# Mutating a nanobody against a grapevine glutaredoxin domain

The nanobody covered a patch of a Vitis glutaredoxin domain-containing protein where strands ran between an arginine-bearing loop and helices carrying several acidic residues. All structures and effects described here came from a structure prediction model, and no binding was measured.

Target sequence: MKCGITLTLFVLTASLCLPSSAAADHSSSDAAADFVKKTISSHKIAIFSKSYCPYCKRAKAVFKELNQVPYVVELDQREDGWNIQDALSGMVGRRTVPQVFINGKHIGGSDDTVEAYQSGDLAKLLGIAEEDSDDL

Starting nanobody: QVQLQESGGGLVQPGGSLRLSCAASGDVSSIFQIGWYRQSPGKQRELVATIFRSGSTNHVYSVKGRFTISRENAKNAWYLQMNSLKPEDTGVYYCHAELLSGSSSWGQGTQVTVSS

Co-folded model of the target and the binder:
Amino acid sequence: MKCGITLTLFVLTASLCLPSSAAADHSSSDAAADFVKKTISSHKIAIFSKSYCPYCKRAKAVFKELNQVPYVVELDQREDGWNIQDALSGMVGRRTVPQVFINGKHIGGSDDTVEAYQSGDLAKLLGIAEEDSDDL
Amino acid sequence: QVQLQESGGGLVQPGGSLRLSCAASGDVSSIFQIGWYRQSPGKQRELVATIFRSGSTNHVYSVKGRFTISRENAKNAWYLQMNSLKPEDTGVYYCHAELLSGSSSWGQGTQVTVSS
């Protein structure tokens, strides 16, 4: 049907070109939380990291020493890195990096990882500890 | 396995304090970390605080500075000291143990109610 008021539609069409606010809130935070959950569940070792952070490099070095290859998410190299870090902080209560997960379990940050390595707990959590489980 | 029993919940006025206790029995030497979780009415269970075997602790932002997780090794017990309680802290508080074996254990929960 034809409208009889063309001038009104012209003004309203300019006003109706503001759809930007509706898309950002809920879907981007849900997507980041889903990404964190999938990453943690899909990999034996997951590290949420920033590429230049010395503490992150230390945590990675622990796994290198154990001949383990972690799945590393470099938050500073992703456009959604801030959203991922925010979602992660809500889950673990820390906003710092690194955050380390093994078999879906939160191990902690760099100092926690180093201490678990030094105590032998990390090797047990990874299932690579030498133990008297062989009955041969 | 590990069995966990919480205690210390109750009714308290806003601004008050409670100390929750979590007593562990069974294979307690296998506990890698203890966490406190809470479930508010109509919401999912959420992390409150964690303590690792190392003694390192972590507290979620909403309770940082008000709640303190701690442990007493001689008693195989962990605590959540809750100060400056607010009505939004109301819920069922659960103790949770992650074990070196990869398994975990939950307590039955203790009710905390903050109201005037």
């Amino acid at each position: 049907m034809k409208c009889g008021i063309t001038l009104t539609l012209f003004v309203l069409t300019a006003s109706l070109c503001l759809p930007s606010s509706a898309a950002a809130d809920h879907s981007s935070s849900d997507a980041a939380a889903d990404f964190v959950k999938k990453t943690i569940s899909s990999h034996k070792i997951a590290i949420f990291s920033k590429s230049y952070c010395p503490y992150c490099k230390r945590a990675k070095a622990v796994f290198k020493e154990l001949n383990q290859v972690p799945y590393v998410v470099e938050l500073d190299q992703r456009e959604d890195g801030w959203n991922i870090q925010d979602a992660l902080s809500g889950m673990v209560g820390r906003r710092t990096v690194p955050q380390v997960f093994i078999n879906g379990k939160h191990i902690g940050g760099s100092d926690d990882t180093v201490e678990a390595y030094q105590s032998g707990d990390l090797a047990k959590l990874l299932g690579i500890a030498e133990e008297d489980s062989d009955d041969l | 396995q590990v069995q966990l029993q919480e205690s210390g919940g109750g009714l308290v006025q806003p601004g008050g304090s409670l100390r929750l206790s979590c007593a562990a029995s069974g294979d307690v030497s296998s506990i890698f970390q203890i966490g406190w979780y809470r479930q508010s009415p109509g919401k999912q269970r959420e992390l409150v605080a964690t303590i690792f075997r190392s003694g390192s602790t972590n507290h979620v932002y909403s309770v940082k500075g008000r709640f303190t997780i701690s442990r007493e090794n001689a008693k195989n017990a962990w605590y959540l000291q809750m100060n400056s309680l607010k009505p939004e802290d109301t819920g069922v508080y659960y103790c949770h143990a992650e074990l070196l074996s990869g398994s975990s254990s939950w307590g039955q929960g203790t009710q905390v109610t903050v109201s005037s």

Residues are numbered sequentially along each chain, not by an antibody scheme. Every mutation was made in the nanobody, on the best design so far, called the template.

## The central strand and its flanks

The first mutant was Phe52Met + Asn58Arg, both in CDR2. Phe52 had rested on target His106, Ile107 and Gly108, while Asn58 hydrogen-bonded to target Arg94 and the Val92 backbone. Predicted affinity decreased sharply, and the model found no reliable binding mode. Losing a flat ring, or bringing positive charge near target Arg94, could have been responsible.

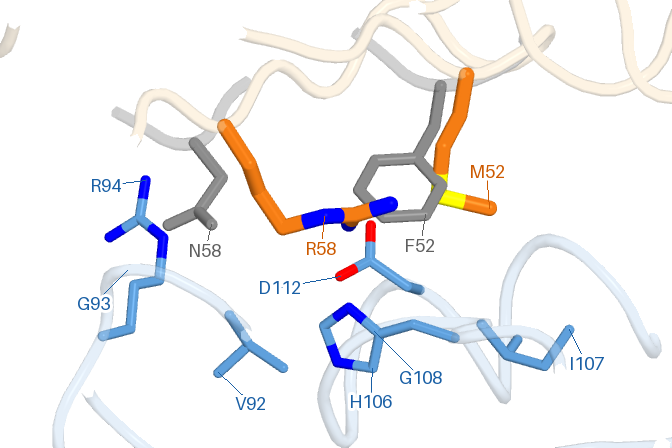
Phe52Met + Asn58Arg, with old side chains gray, new ones orange, and target residues, including Arg94 and Ile107, blue. Dashes in these pictures mark polar contacts in a single prediction; only those that persist from model to model count as bonds in the text.

Phe32Asn + Phe52Leu replaced that same ring and another in CDR1, which lay against target Ile107, Asp121 and Leu125. This mutant greatly underperformed in silico and could not be placed with confidence. Removing both rings probably left target Ile107 poorly covered.

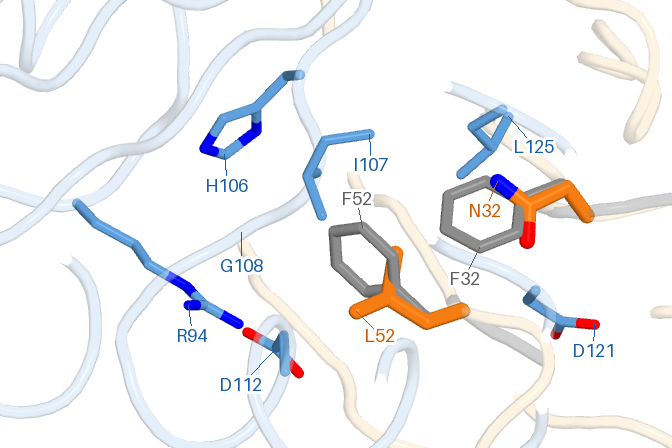
Phe32Asn + Phe52Leu overlaid on the template's pose, near target Ile107, Asp121 and Leu125.

Phe52Asn + Leu99Glu changed the strand-facing ring and a CDR3 leucine with no lasting target contact. Predicted affinity was far lower, with no clear pose. A small polar amide was probably a poor substitute for the ring, though the glutamate may also have mattered.

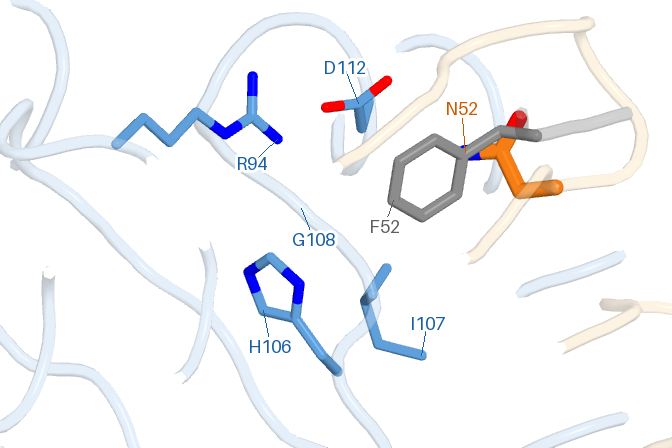
Phe52Asn beside target His106, Ile107 and Gly108.

Phe32Trp + His59Arg enlarged the ring next to target Ile107 and Leu125 and replaced a CDR2 histidine that grazed target Gly93. By the model, the mutant was much less likely to bind. No dependable complex emerged, perhaps because tryptophan was too bulky or the arginine was repelled by target Arg94.

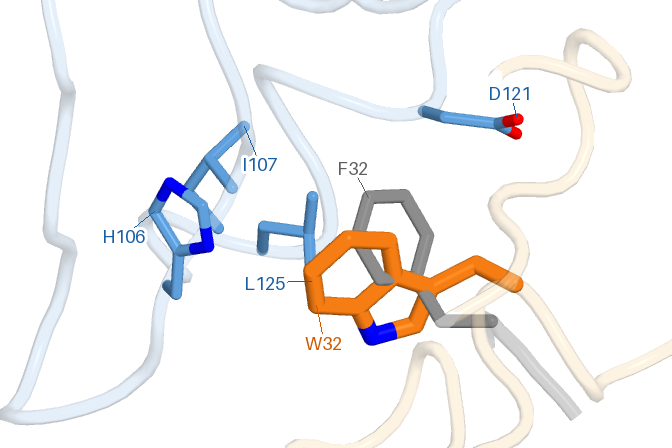
Phe32Trp among target Ile107, Asp121 and Leu125.

## The helices, the loop and target Lys105

Leu100Ser altered a CDR3 residue that leaned on target Asp121. Predicted affinity increased, and this mutant became the template. Ser100 touched target Asp121 and Lys124, although nanobody Thr57 lost its backbone hydrogen bond to target Arg94. A small hydroxyl group may have been easy to accommodate on this charged helix.

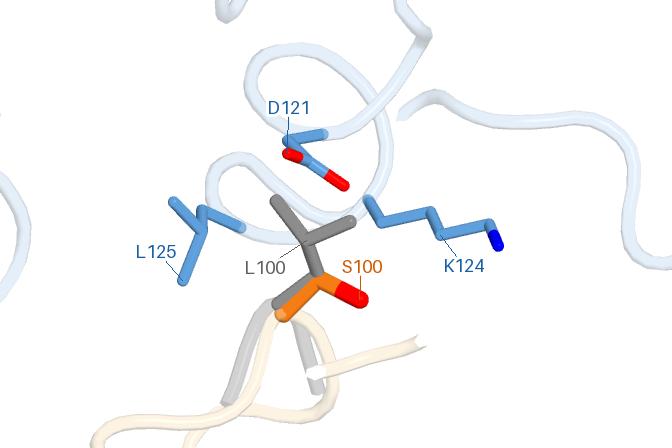
Leu100Ser near target Asp121, Lys124 and Leu125, with the old nanobody overlaid on the new pose.

In Asn58Gly + Glu98Tyr, the asparagine had hydrogen-bonded to target Val92 and Arg94, and the CDR3 glutamate had formed a salt bridge with target Lys105. The pair was predicted to be strongly deleterious and gave no trustworthy pose. Glycine, lacking a side chain, may have released the target loop.

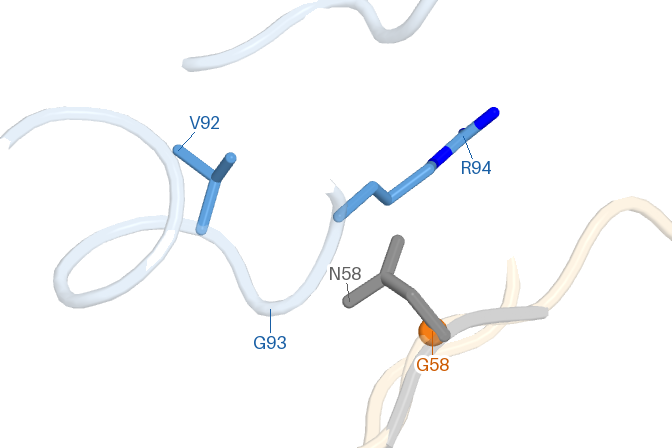
Asn58Gly superimposed on the template's pose, beside target Val92, Gly93 and Arg94.

Ser54Arg + Glu98Ser replaced the same glutamate and a CDR2 serine that hydrogen-bonded to target Asp112 and touched target Glu115. Predicted affinity decreased steeply, leaving the binding mode unresolved. Arginine may not have fitted despite the nearby acids, or serine may have been too short to reach target Lys105.

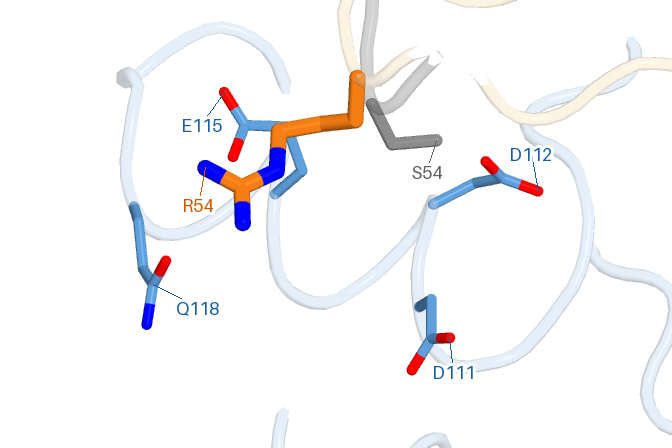
Ser54Arg overlaid on the template's pose, near target Asp111, Asp112 and Glu115.

Next came Ser56Arg + Glu98Leu, where the CDR2 serine had hydrogen-bonded to target Asp112 and the glutamate had paired with target Lys105. It outperformed the template in silico and replaced it. Arg56 formed salt bridges with target Asp111, Asp112 and Glu115, while Leu98 still lay against the lysine. Nanobody Phe32 also gained contact with target Ala116 and Asp121. Matching the acidic cluster plausibly outweighed the lost salt bridge.

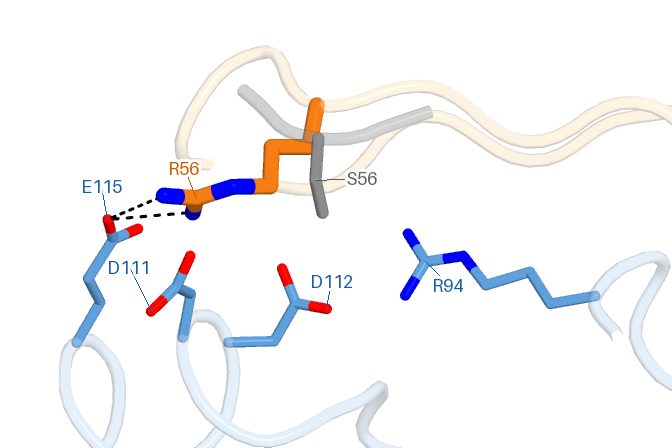
Ser56Arg with target Asp111, Asp112 and Glu115.

## The strand backbone and the acidic side chains

Gln33Gly + Leu98Gly changed a CDR1 glutamine that hydrogen-bonded to the target His106 backbone, along with the leucine on target Lys105. Predicted affinity was much lower, and the nanobody had no settled position. The glycines probably sacrificed packing and may have loosened the loops.

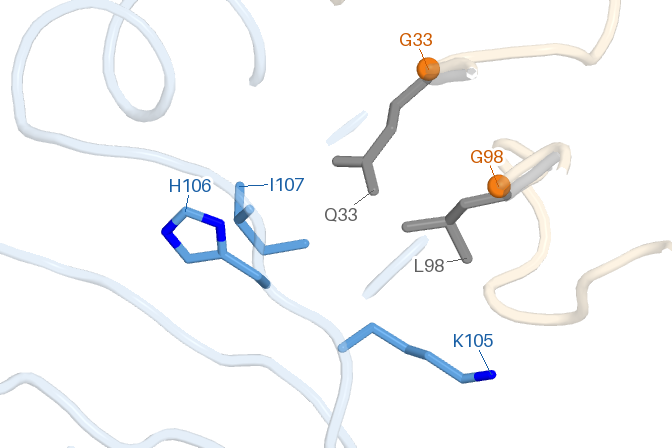
Gln33Gly + Leu98Gly superimposed on the template's pose, beside target Lys105, His106 and Ile107.

Arg53Lys + Ser100Leu exchanged a CDR2 arginine salt-bridged to target Asp121 and a serine that by then hydrogen-bonded to target Asp121 and, backbone to backbone, target Leu125. The combination was predicted to be beneficial and was carried forward. Lys53 kept the salt bridge, and Leu100 rested on target Asp121 and Lys124. The contacts did not explain the gain, particularly as serine had earlier been favored over this leucine.

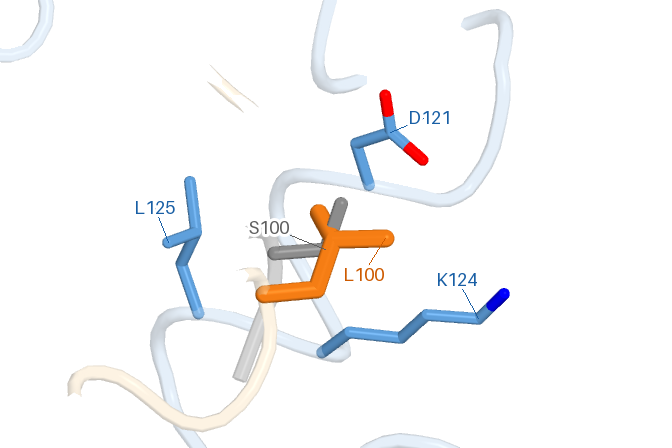
Ser100Leu next to target Asp121, Lys124 and Leu125.

Phe32Leu + Arg56Tyr replaced the ring on target Ile107, Ala116, Asp121 and Leu125, plus the arginine at the acidic cluster. It underperformed by a wide margin in silico, yielding no convincing complex. Tyrosine could not form salt bridges, and leucine may have filled the ring's space poorly.

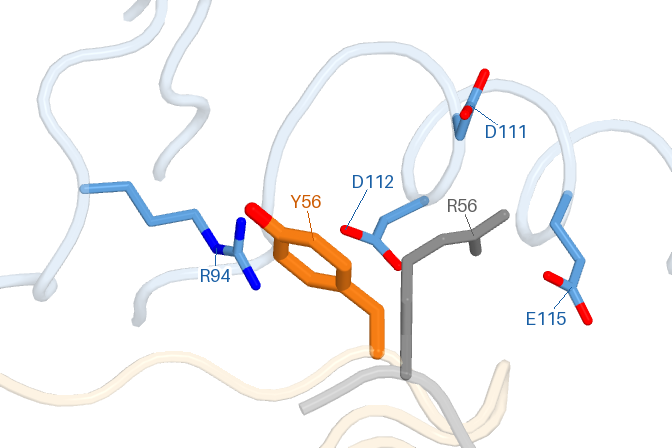
Arg56Tyr near target Asp111, Asp112 and Glu115.

Gln33Glu + Leu98Thr revisited the residues contacting the target His106 backbone and target Lys105. The model made binding far less likely and offered no reliable pose. Burying a new charge or shortening the side chain beside the lysine might account for this.

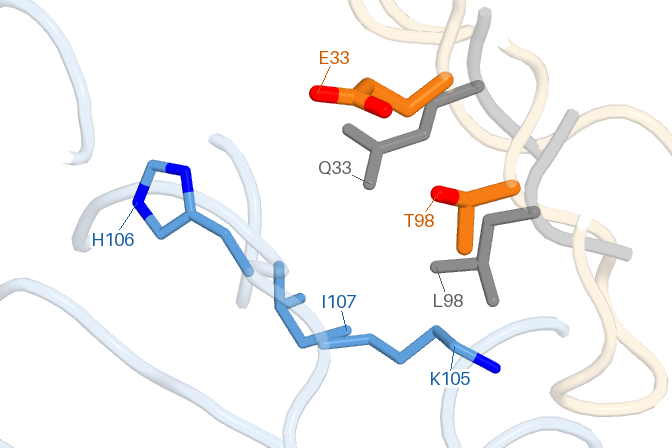
Gln33Glu + Leu98Thr beside target Lys105, His106 and Ile107.

Gln33Val + Phe52Tyr changed the glutamine bonded to target His106 and the ring on target Ile107 and Gly108. Predicted affinity was higher, so both mutations entered the template. Tyr52 hydrogen-bonded to target Arg94 and the Ile107 backbone, and lay against target Ile107 and Asp112. Val33 made no steady contact, and nanobody Asn58 lost its hydrogen bond to target Arg94. Adding a hydroxyl while keeping the ring was a plausible source of the gain, though it was not tested alone.

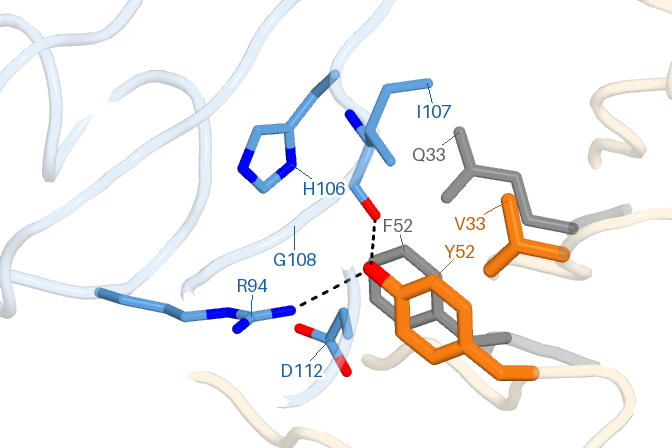
Gln33Val + Phe52Tyr with target Arg94, His106, Ile107 and Asp112.

## The CDR3 edge of the interface

Arg56Ser + Gly102Ser altered the arginine paired with target Asp111, Asp112 and Glu115, and a CDR3 glycine that only brushed target Lys105. Predicted affinity decreased greatly, and the pose became uncertain. Losing the salt bridges was a likely cause, although earlier templates had managed with Ser56 when they still had Glu98.

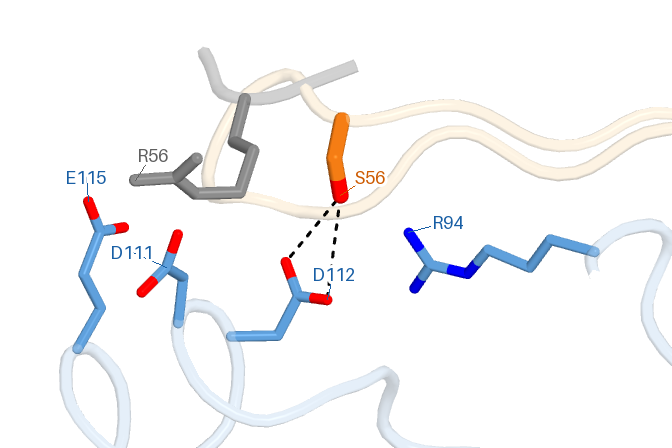
Arg56Ser beside target Asp111, Asp112 and Glu115.

Gly102Leu + Ser104Glu replaced that glycine and a CDR3 serine hydrogen-bonded to target Lys105. The mutant outperformed the template in silico and was kept. Leu102 nestled against target Ile102, Asn103, Lys105 and Leu125, and Glu104 formed a salt bridge with target Lys105, while nanobody Phe32 lost contact with target Asp121. Added hydrophobic packing and charge pairing may both have contributed.

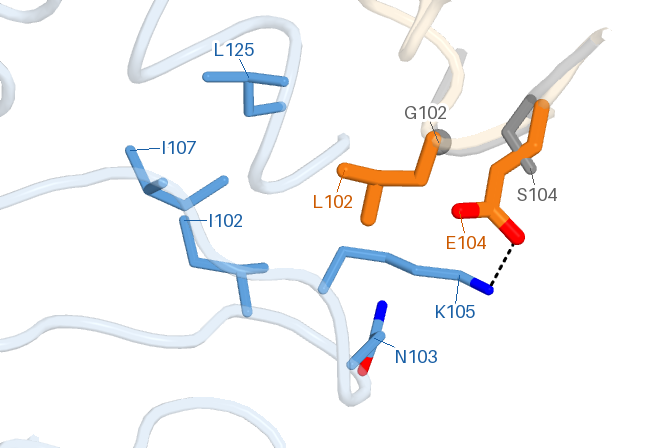
Gly102Leu + Ser104Glu among target Ile102, Asn103, Lys105 and Leu125.

## The whole interface

That last mutant was the best design overall, with a confidently modelled interface and far higher predicted affinity than the start. It carried Gln33Val + Phe52Tyr + Arg53Lys + Ser56Arg + Glu98Leu + Gly102Leu + Ser104Glu.

Final nanobody: QVQLQESGGGLVQPGGSLRLSCAASGDVSSIFVIGWYRQSPGKQRELVATIYKSGRTNHVYSVKGRFTISRENAKNAWYLQMNSLKPEDTGVYYCHALLLSLSESWGQGTQVTVSS

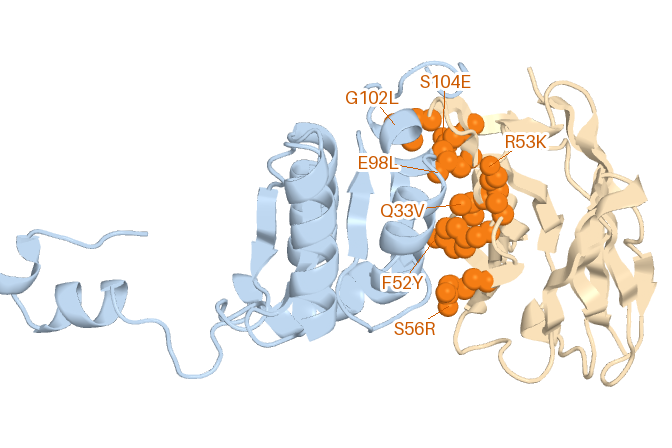
The final complex, with the target pale blue, the nanobody pale orange and side chains that differ from the start as orange spheres.

The predictions favored an aromatic center around target Ile107, with nanobody Phe32 supplying packing and Tyr52 adding hydrogen bonds. Around it they favored complementary charges: nanobody Arg56 at target Asp111, Asp112 and Glu115, nanobody Lys53 at target Asp121, and nanobody Glu104 at target Lys105. Nanobody Leu98 and Leu102 covered that lysine and nearby hydrophobic surface, while nanobody Asn58 again hydrogen-bonded to target Arg94 in the final model. Nanobody position 100 accepted serine or leucine, depending on context.

The predictions argued against nonaromatic residues at nanobody position 52, against replacing Phe32, Arg56 or Asn58, and against small residues or tyrosine at position 98. Each of these cautions came from paired mutations, so the share owed to any single change remained uncertain.